# Mutations in a minibinder designed against a Cytophagales DUF4168 domain-containing protein

Target sequence: MPVALSAQQIPGQQDQPVKEDFSDAEIEQFVAINMDMMPIQQAAEAKMIDAIESAGLEIERFQQLFQAQQLGNITDASEDPQEIAKFNEAGQQIMKVQEEANQEIQQMILDADMQVQTFQEISTAYQQSPVVKAKVDQILEKME

Starting binder sequence (80 residues): SLKEEFERAAFLFGNGEEAPDPVKEIIEKVEKGKGSKKEYISLLFFAIRVIFKLNKKGLPEETKKAIELNAKILEELKKQ

In silico complex, binder last:
Amino acid sequence: MPVALSAQQIPGQQDQPVKEDFSDAEIEQFVAINMDMMPIQQAAEAKMIDAIESAGLEIERFQQLFQAQQLGNITDASEDPQEIAKFNEAGQQIMKVQEEANQEIQQMILDADMQVQTFQEISTAYQQSPVVKAKVDQILEKME
Amino acid sequence: SLKEEFERAAFLFGNGEEAPDPVKEIIEKVEKGKGSKKEYISLLFFAIRVIFKLNKKGLPEETKKAIELNAKILEELKKQ
């Protein structure tokens, strides 16, 4: 009974070429969806900037605190409890903004009659397949 | 550019586990110091989102590379 689980994400699958046999219509739809995502990503960035500034931090200072946190010790950058509280407030809002943007994008993919997994497979092929990259880039060049 | 923005968006929602060529291109741009303040702020948030993605996937070496990218962006932003 567990055979279906073992077939879905086999680690050895990465030793083989990614899926490349998307139709022209699927690639065109992928490009269109990606273009529609850009305003959502730009709005998310604006909200993240607002979250940092509304918490009372400069962007550069937030970044210094974030870097120290990622390296394992926020106290390397700050020992002020009020500043750390501002960082945590901004960070919570940034994570919320990112989750909301991701949900909006997933709904956009579904509304365009594409499965999220198919979108992700084309995204991966765009990064790893010269054939798919060339097809996508050709469409993008016509848009510029 | 449109292609650069498209490549960043495609990376964020792809299944890839390595830092792809679009991230390498961003690293080169940052190392050359040719971006504007607005571009560096946008790249900062892109790097933060890449770190979140790679951490969620449990990819520590790729996450370390994204943290290094974020540090380089911060250094260039300070010069503005």

The site on the DUF4168 domain-containing protein was almost entirely helical. In the starting model, binder helix 1 lay against a largely nonpolar surface that included target Phe30, Met37, Met38, Tyr126 and Leu140. Binder helix 3 met target Met48, Ile49, Phe66 and Ile94, while helix 4 ran along a polar stretch from target Glu60 to Gln70.

All structures and outcomes were computed, and none was confirmed by experiment. Each trial mutated the best design so far, termed the template, and was compared with it. Mutations always refer to the binder, and because they were made in groups, explanations involving individual residues are inferences.

## Trial 1: Glu18Gln/Arg49Asp/Lys53Glu

Glu18Gln/Arg49Asp/Lys53Glu was predicted to reduce affinity sharply relative to the starting design. Binder Arg49, in helix 3, had hydrogen-bonded to target Gln41 and packed against target Gln98, whereas binder Glu18 and Lys53 had no consistent partners. The variant could not be placed reliably on the target. Aspartate is much shorter than arginine and opposite in charge, so it may have been unable to reach between the glutamines.

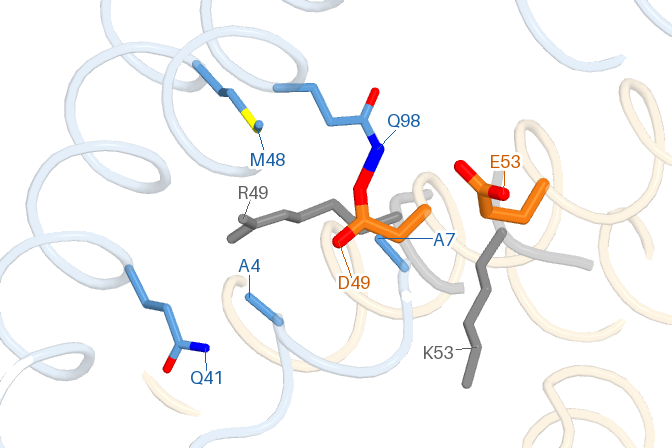
Arg49Asp and Lys53Glu near target Gln41, Met48 and Gln98, with old side chains in gray, new ones in orange and target residues in blue. Dashes in these pictures mark polar contacts in a single prediction; the text goes by what most predictions agree on, which may be fewer bonds.

## Trial 2: Ala9Lys/Ala10Arg/Ile48Leu

The Ala9Lys/Ala10Arg/Ile48Leu variant was modelled as a far looser binder than the template. In helix 1, binder Ala9 had grazed target Asn34 and Met37, and binder Ala10 had rested on target Tyr126. Binder Ile48 had packed against target Phe66. No dependable pose emerged, possibly because long, charged side chains did not fit where helix 1 approached the target closely.

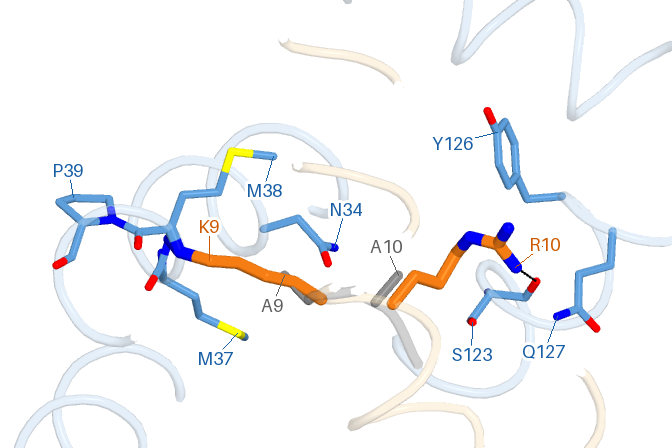
Ala10Arg and Ala9Lys beside target Asn34, Met37, Met38 and Tyr126.

## Trial 3: Phe6Ile/Pro22Phe

Predicted binding by the Phe6Ile/Pro22Phe variant fell far behind that of the template. Binder Phe6 had occupied a pocket lined by target Phe30, Val31, Asn34, Met38, Tyr126, Val136 and Leu140, and the variant's position was uncertain. A smaller, branched isoleucine would probably underfill this space. Binder Pro22 had made no lasting target contact, although replacing it could have affected helix 2.

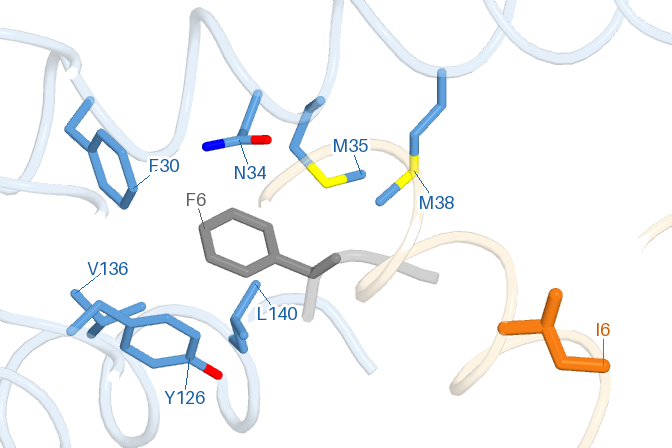
Phe6Ile overlaid on the template's pose, among target Phe30, Met38, Tyr126 and Leu140.

## Trial 4: Glu5Gln/Phe13Ala/Asn15Pro

Bearing Glu5Gln/Phe13Ala/Asn15Pro, the binder was predicted to bind much more strongly, and this variant became the template. Binder Phe13 had contacted target Met37, Asn102, Ile105 and Phe119, of which alanine retained only Met37. In the adjoining loop, Pro15 stayed against target Gln120 but lacked the backbone hydrogen bond from Asn15 to target Thr124. Binder Gln5 only brushed target Met38, where glutamate had packed.

The mutated residues thus lost contacts, which did not explain the gain. Elsewhere, binder Leu2 acquired packing on target Leu140 and a backbone hydrogen bond to target Glu144. Binder Lys3 moved away from the like charge of target Lys133, while giving up its salt bridge to target Asp137. Less bulk at position 13 or a stiffer loop may have let helix 1 seat better.

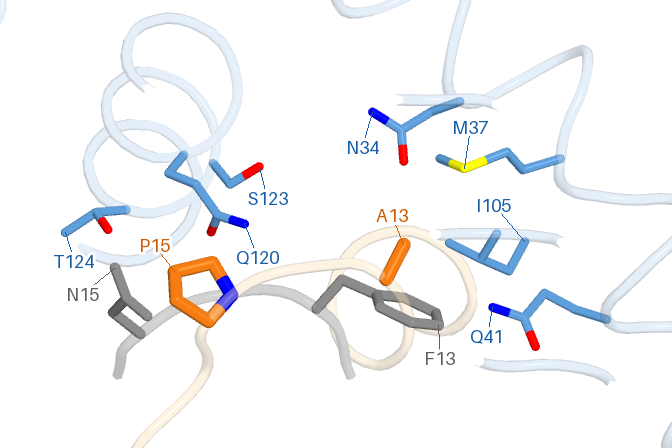
Phe13Ala and Asn15Pro with target Met37, Ile105, Gln120 and Thr124.

## Trial 5: Ala9Tyr/Leu12Ile

In the model, the Ala9Tyr/Leu12Ile variant appeared to bind much less strongly than the template. Binder Tyr9 packed on target Gln41, which alanine had only grazed, while Ile12 largely lost the contact that Leu12 had made with that glutamine. Binder Ala10 also left target Tyr126, and binder Leu2 left target Leu140. The added ring may have propped helix 1 away from the surface.

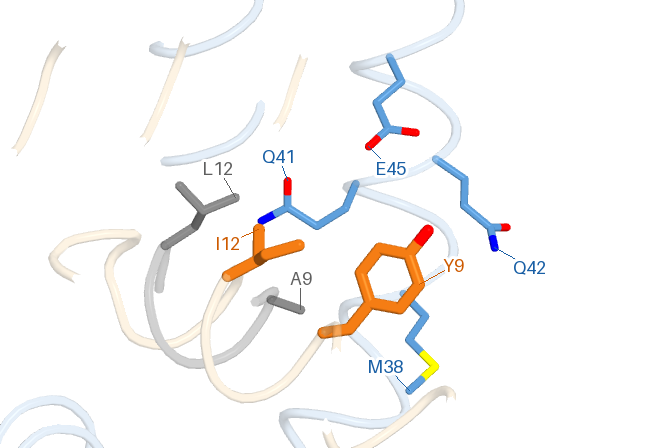
Ala9Tyr and Leu12Ile facing target Met38, Gln41, Gln42 and Glu45.

## Trial 6: Ala10Gly/Pro15Lys/Leu77Met

For Ala10Gly/Pro15Lys/Leu77Met, the predicted result was much poorer binding. Binder Gly10 formed a backbone hydrogen bond to target Asn34 but lacked the methyl group that had packed on target Tyr126. Binder Lys15 made only slight contact with target Gln120, while Met77, like leucine, lay on target Glu60. Binder Leu2 and Lys3 both lost target Leu140. Glycine and the removal of proline may each have loosened helix 1 and its loop.

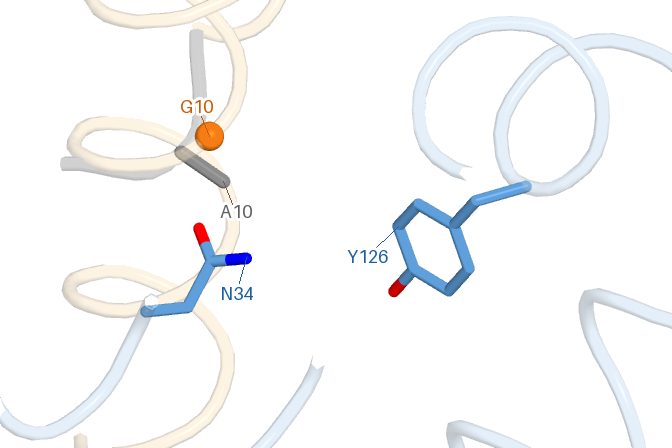
Ala10Gly beside target Asn34 and Tyr126.

## Trial 7: Ala13Tyr/Phe45Leu

Ala13Tyr/Phe45Leu was predicted to lower affinity greatly compared with the template. Binder Tyr13 reached beyond target Met37 to Asn102, Ile105, Gln106, Ile109 and Phe119. However, binder Leu2 and Lys3 again lost target Leu140, and Lys3 returned toward target Lys133, reversing changes seen when Phe13 was replaced. In helix 3, binder Leu45 kept target Glu45, Met48 and Ile49 but fell short of target Ile52 and Ile59. Either bulk at position 13 or reduced hydrophobic coverage at position 45 could have been responsible.

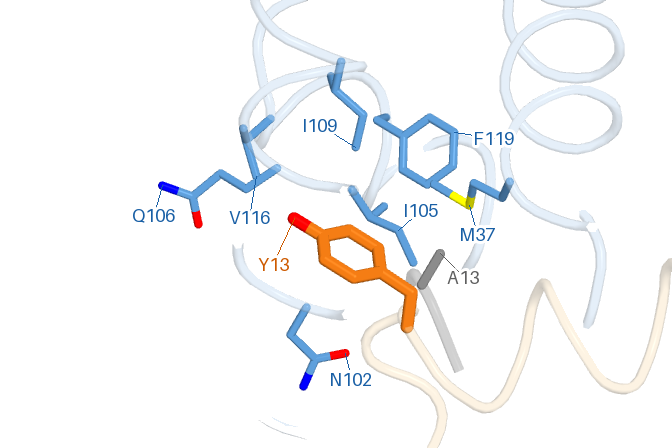
Ala13Tyr among target Met37, Asn102, Ile105, Ile109 and Phe119.

## Trial 8: Ala13Asn/Ile48Phe/Ala71Thr

The Ala13Asn/Ile48Phe/Ala71Thr variant was computed to bind far more loosely than the template. Binder Asn13 added hydrogen bonds to target Asn34 and Gln41, binder Phe48 extended from target Phe66 to Ile94, and binder Thr71 hydrogen-bonded to target Gln67, where alanine had packed. Meanwhile, binder Phe52 lost target Phe66, binder Arg49 lost its packing on target Gln98, and binder Leu2 lost target Met38. The larger side chains may have made their contacts by displacing well-fitted neighbors.

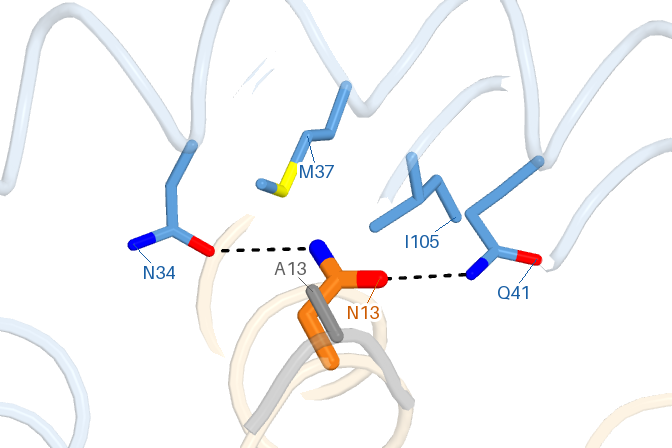
Ala13Asn with target Asn34, Met37, Gln41 and Ile105.

## Trial 9: Pro15Leu/Ser42Tyr/Arg49Tyr

Modelled binding by the Pro15Leu/Ser42Tyr/Arg49Tyr variant trailed that of the template by a wide margin, and its placement was unreliable. In the template, binder Arg49 had hydrogen-bonded to target Gln41 and Gln98 while lying along target Met48. Binder Ser42 had hydrogen-bonded to target Glu45, and binder Pro15 had rested on target Gln120. Rigid tyrosine rings probably could not reproduce either the short serine bond or the flexible reach of arginine.

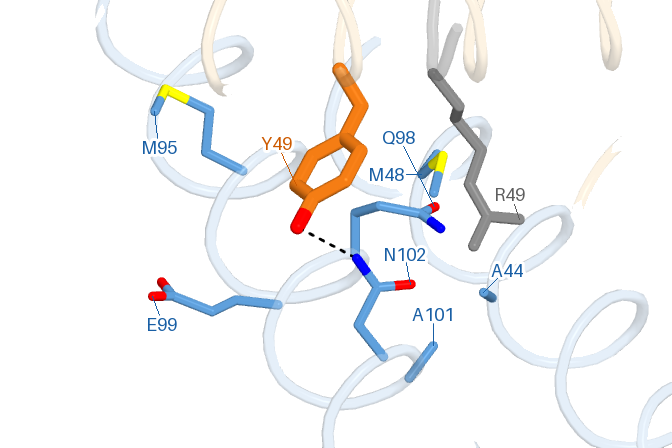
Arg49Tyr near target Met48, Met95, Gln98 and Asn102.

## Trial 10: Lys3Ser/Ile48Leu/Ile67Val

With Lys3Ser/Ile48Leu/Ile67Val, the binder was expected to hold the target much less strongly, and no convincing pose was found. Binder Lys3 had packed along target Asp137 and Leu140 and formed a salt bridge with target Glu141, which serine could not replace. The other mutations were conservative but reshaped the side chains facing target Phe66 (binder position 48) and target Gln70 (binder position 67).

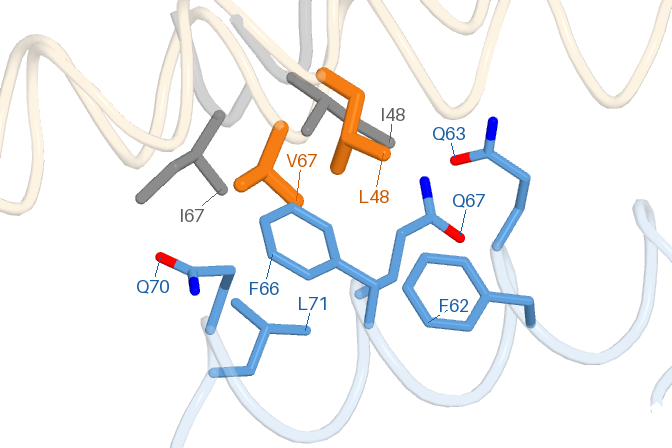
Ile48Leu and Ile67Val near target Gln63, Phe66, Gln67 and Gln70.

## Trial 11: Phe6Leu/Lys78Glu

The prediction suggested that the Phe6Leu/Lys78Glu variant bound far less strongly than the template. Its binding mode was unresolved. Like isoleucine, leucine kept binder position 6 hydrophobic but lacked the flat ring that had filled the pocket at target Phe30 and Tyr126. The charge reversal at binder Lys78, which had packed on target Gln64, may also have contributed on this acidic target.

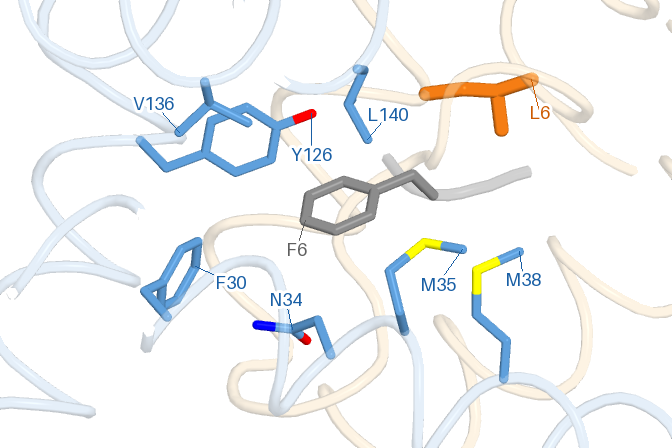
Phe6Leu superimposed on the template's pose, with target Phe30, Met35, Met38, Tyr126 and Leu140.

## Trial 12: Pro15Ser/Arg49Asp/Asn70Tyr

The computed outcome of Pro15Ser/Arg49Asp/Asn70Tyr was much weaker binding, in a different pose. Binder Asp49 lay against target Ser123, away from the glutamines that arginine had bridged. Binder Tyr70 met target Met38 and Gln41, whereas asparagine had skimmed target Gln63, Phe66 and Gln67. Binder Ser15 had no stable partner. These contacts reflected the relocation and said little about how tyrosine would fit the original site.

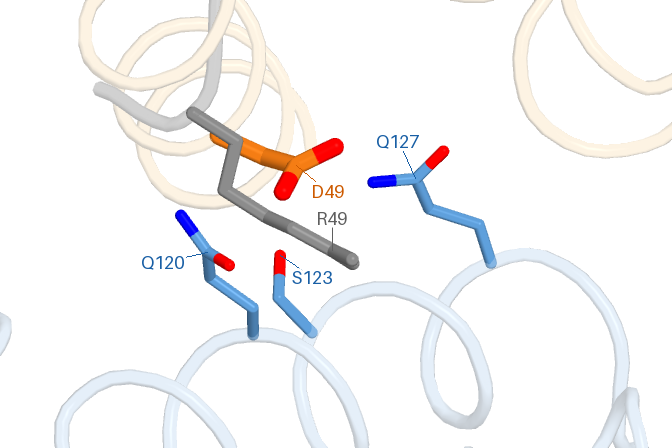
Arg49Asp near target Gln120, Ser123 and Gln127, with the previous binder laid onto the new pose.

## Trial 13: Glu7Gly/Ile48Asp/Arg49Met

Glu7Gly/Ile48Asp/Arg49Met was predicted to reduce affinity relative to the template. Binder Met49 preserved packing on target Met48 but lost the hydrogen bonds to target Gln41 and Gln98. Binder Asp48 remained against target Phe66 and hydrogen-bonded to target Gln63, while binder Gly7 kept little contact with target Tyr126. Methionine apparently stood in for only the aliphatic portion of arginine, and a carboxylate was probably a poor partner for the target's aromatic ring.

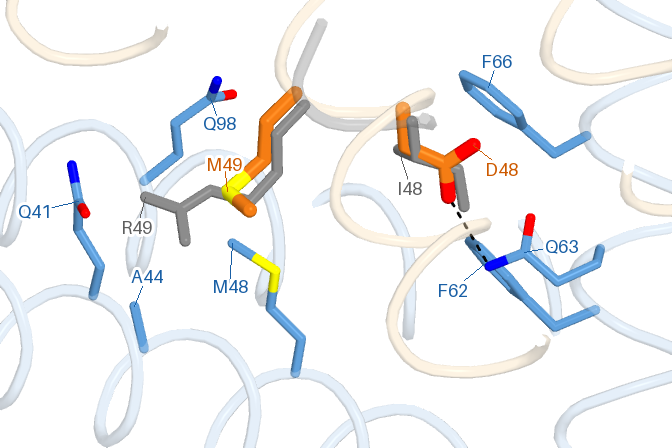
Arg49Met and Ile48Asp with target Gln41, Met48, Gln63, Phe66 and Gln98.

## Trial 14: Ala10Gly/Leu44Asn/Phe45Asn

The Ala10Gly/Leu44Asn/Phe45Asn variant was predicted to be a much looser binder and had no well-defined pose. Binder Phe45 had covered target Met48, Ile49, Ile52 and Ile59, and binder Leu44 had packed on target Gln63. Small, polar asparagines would have stripped much of the hydrophobic face from helix 3, while glycine again removed the methyl group facing target Tyr126.

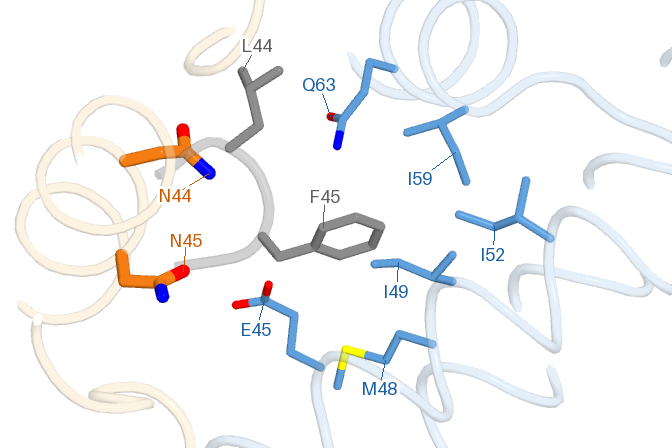
Phe45Asn and Leu44Asn overlaid on the template's pose, with target Met48, Ile49, Ile52, Ile59 and Gln63.

## Trial 15: Lys3Leu/Leu12Gln

Predicted binding by the Lys3Leu/Leu12Gln variant lagged far behind that of the template, and the complex could not be modelled with confidence. Leucine offered a nonpolar surface at binder position 3 but, like serine, no positive charge for target Asp137 and Glu141. Glutamine at binder position 12 also replaced the leucine that had packed on target Gln41, so the charge alone could not be blamed.

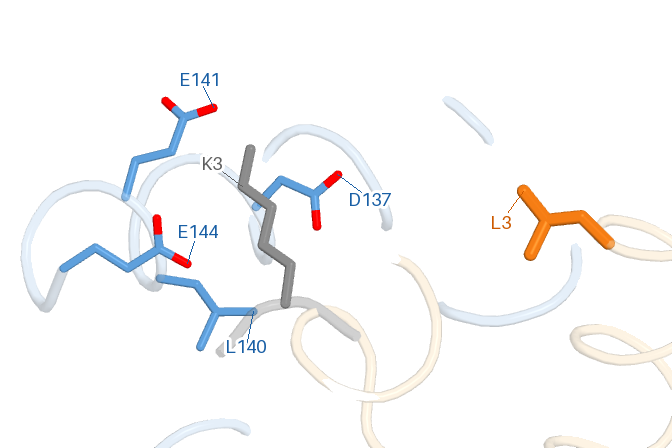
Lys3Leu placed on the template's pose, beside target Asp137, Leu140, Glu141 and Glu144.

## Trial 16: Leu2Trp/Arg49Asn/Ile67Thr

Carrying Leu2Trp/Arg49Asn/Ile67Thr, the binder was modelled to bind less strongly. Binder Trp2 kept target Met35, Leu140 and Glu144 but lost target Met38. Binder Asn49 still hydrogen-bonded to target Gln98 but no longer reached target Gln41 or Met48. Binder Thr67 exchanged packing on target Gln70 for a backbone hydrogen bond to target Gln67. New backbone hydrogen bonds along helix 1 apparently did not compensate for the lost packing.

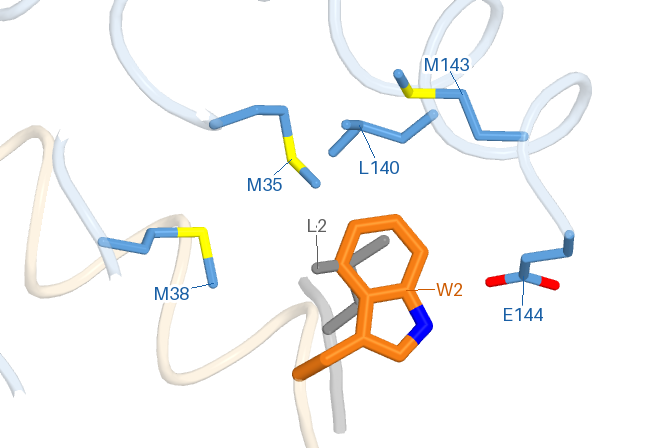
Leu2Trp among target Met35, Met38, Leu140, Met143 and Glu144.

## Trial 17: Ala13Leu/Leu77His

The Ala13Leu/Leu77His variant seemed, by prediction, to bind much less strongly than the template. Binder Leu13 added target Ile105 and Phe119 to the Met37 contact, while binder His77 left target Glu60 and only grazed target Pro81. The pose shifted, separating binder Leu12 from target Gln41 and binder Ser42 from target Glu45. As with tyrosine and asparagine, enlarging position 13 brought local contacts alongside losses elsewhere.

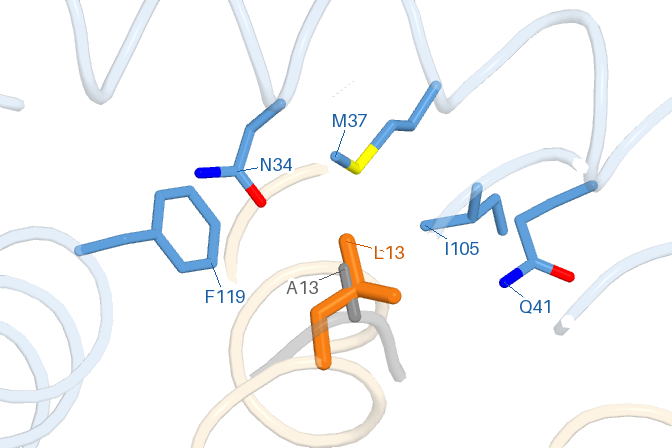
Ala13Leu with target Met37, Gln41, Ile105 and Phe119.

## Trial 18: Ala9Ser/Asn70His

For Ala9Ser/Asn70His, the prediction was improved binding, and the variant became the template. In helix 4, where Asn70 had made only glancing contacts, binder His70 hydrogen-bonded to target Gln63 and Gln67 and packed on target Gln63 and Phe66. Binder Ala71 also gained a backbone hydrogen bond to target Gln67, although binder Leu2 lost its own to target Glu144. Binder Ser9 remained small and only lightly engaged. Histidine was the likelier source of the gain, since its polar ring suited a patch combining amides with an aromatic residue, but it was not tested alone.

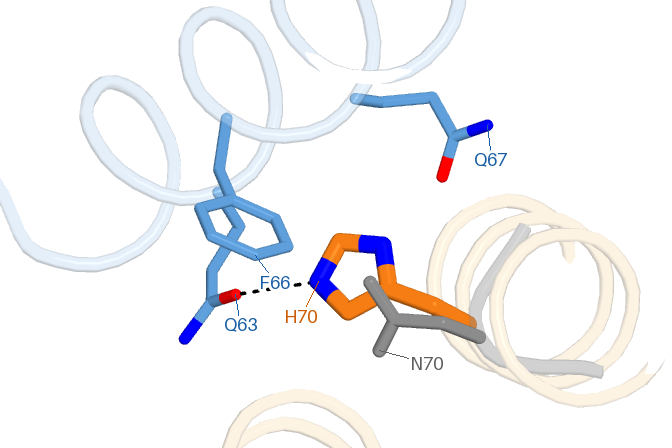
Asn70His with target Gln63, Phe66 and Gln67.

## Trial 19: Leu2Ile/Phe6Ile/Arg49Asp

Leu2Ile/Phe6Ile/Arg49Asp was predicted to reduce affinity greatly compared with the new template. Binder Ile6 kept target Phe30, Asn34, Tyr126 and Leu140 but lost Val31, Met35, Met38 and Val136, consistent with an underfilled pocket. Binder Ile2 lost target Met38 and Glu144, and binder Asp49 retained only a faint contact with target Gln98. The pose shifted, and the salt bridge from binder Lys3 to target Glu141 disappeared.

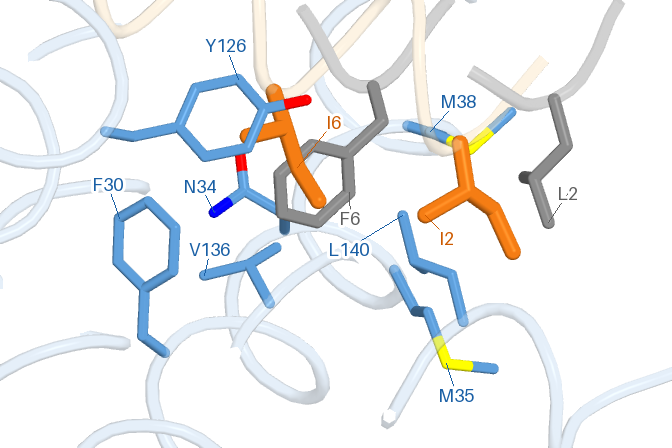
Phe6Ile and Leu2Ile with target Phe30, Met35, Met38, Tyr126, Val136 and Leu140.

## The resulting design

The best design overall came from trial 18 and carried Glu5Gln/Ala9Ser/Phe13Ala/Asn15Pro/Asn70His. It was predicted to bind far more strongly than the starting design, with a confidently modelled interface.

Final binder sequence: SLKEQFERSAFLAGPGEEAPDPVKEIIEKVEKGKGSKKEYISLLFFAIRVIFKLNKKGLPEETKKAIELHAKILEELKKQ

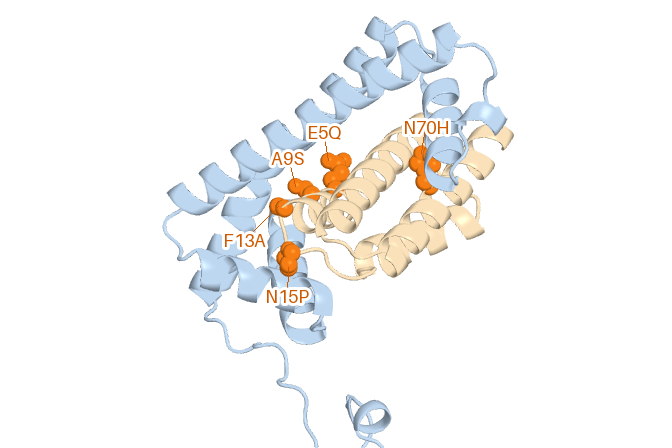
The whole final complex, with the target in pale blue, the binder in pale orange and side chains that differ from the start as orange spheres.

## What the target required of a binder

On binder helix 1, the predictions favored phenylalanine at position 6, filling the pocket around target Phe30 and Tyr126. Beside it, they favored Leu2 against the target's methionines and Lys3 near its acidic residues. Small side chains were preferred at binder positions 9, 10 and 13, with alanine over glycine at 10, along with Leu12 against target Gln41 and proline at loop position 15.

On binder helix 3, they favored Phe45 over the patch at target Met48 and Ile52, and Ile48 and Phe52 against target Phe66. Binder position 49 called for arginine, which was long enough to pack on target Met48 while bonding to target Gln41 and Gln98. On helix 4, the preferred design placed His70 between target Gln63 and Gln67.

The predictions disfavored shrinking the aromatic anchors, replacing Arg49 or Lys3, and adding bulk where helix 1 lay close to the target. Although no mutation was tested in isolation, extra contacts at one residue repeatedly accompanied weaker predicted binding when other parts of the interface lost their fit.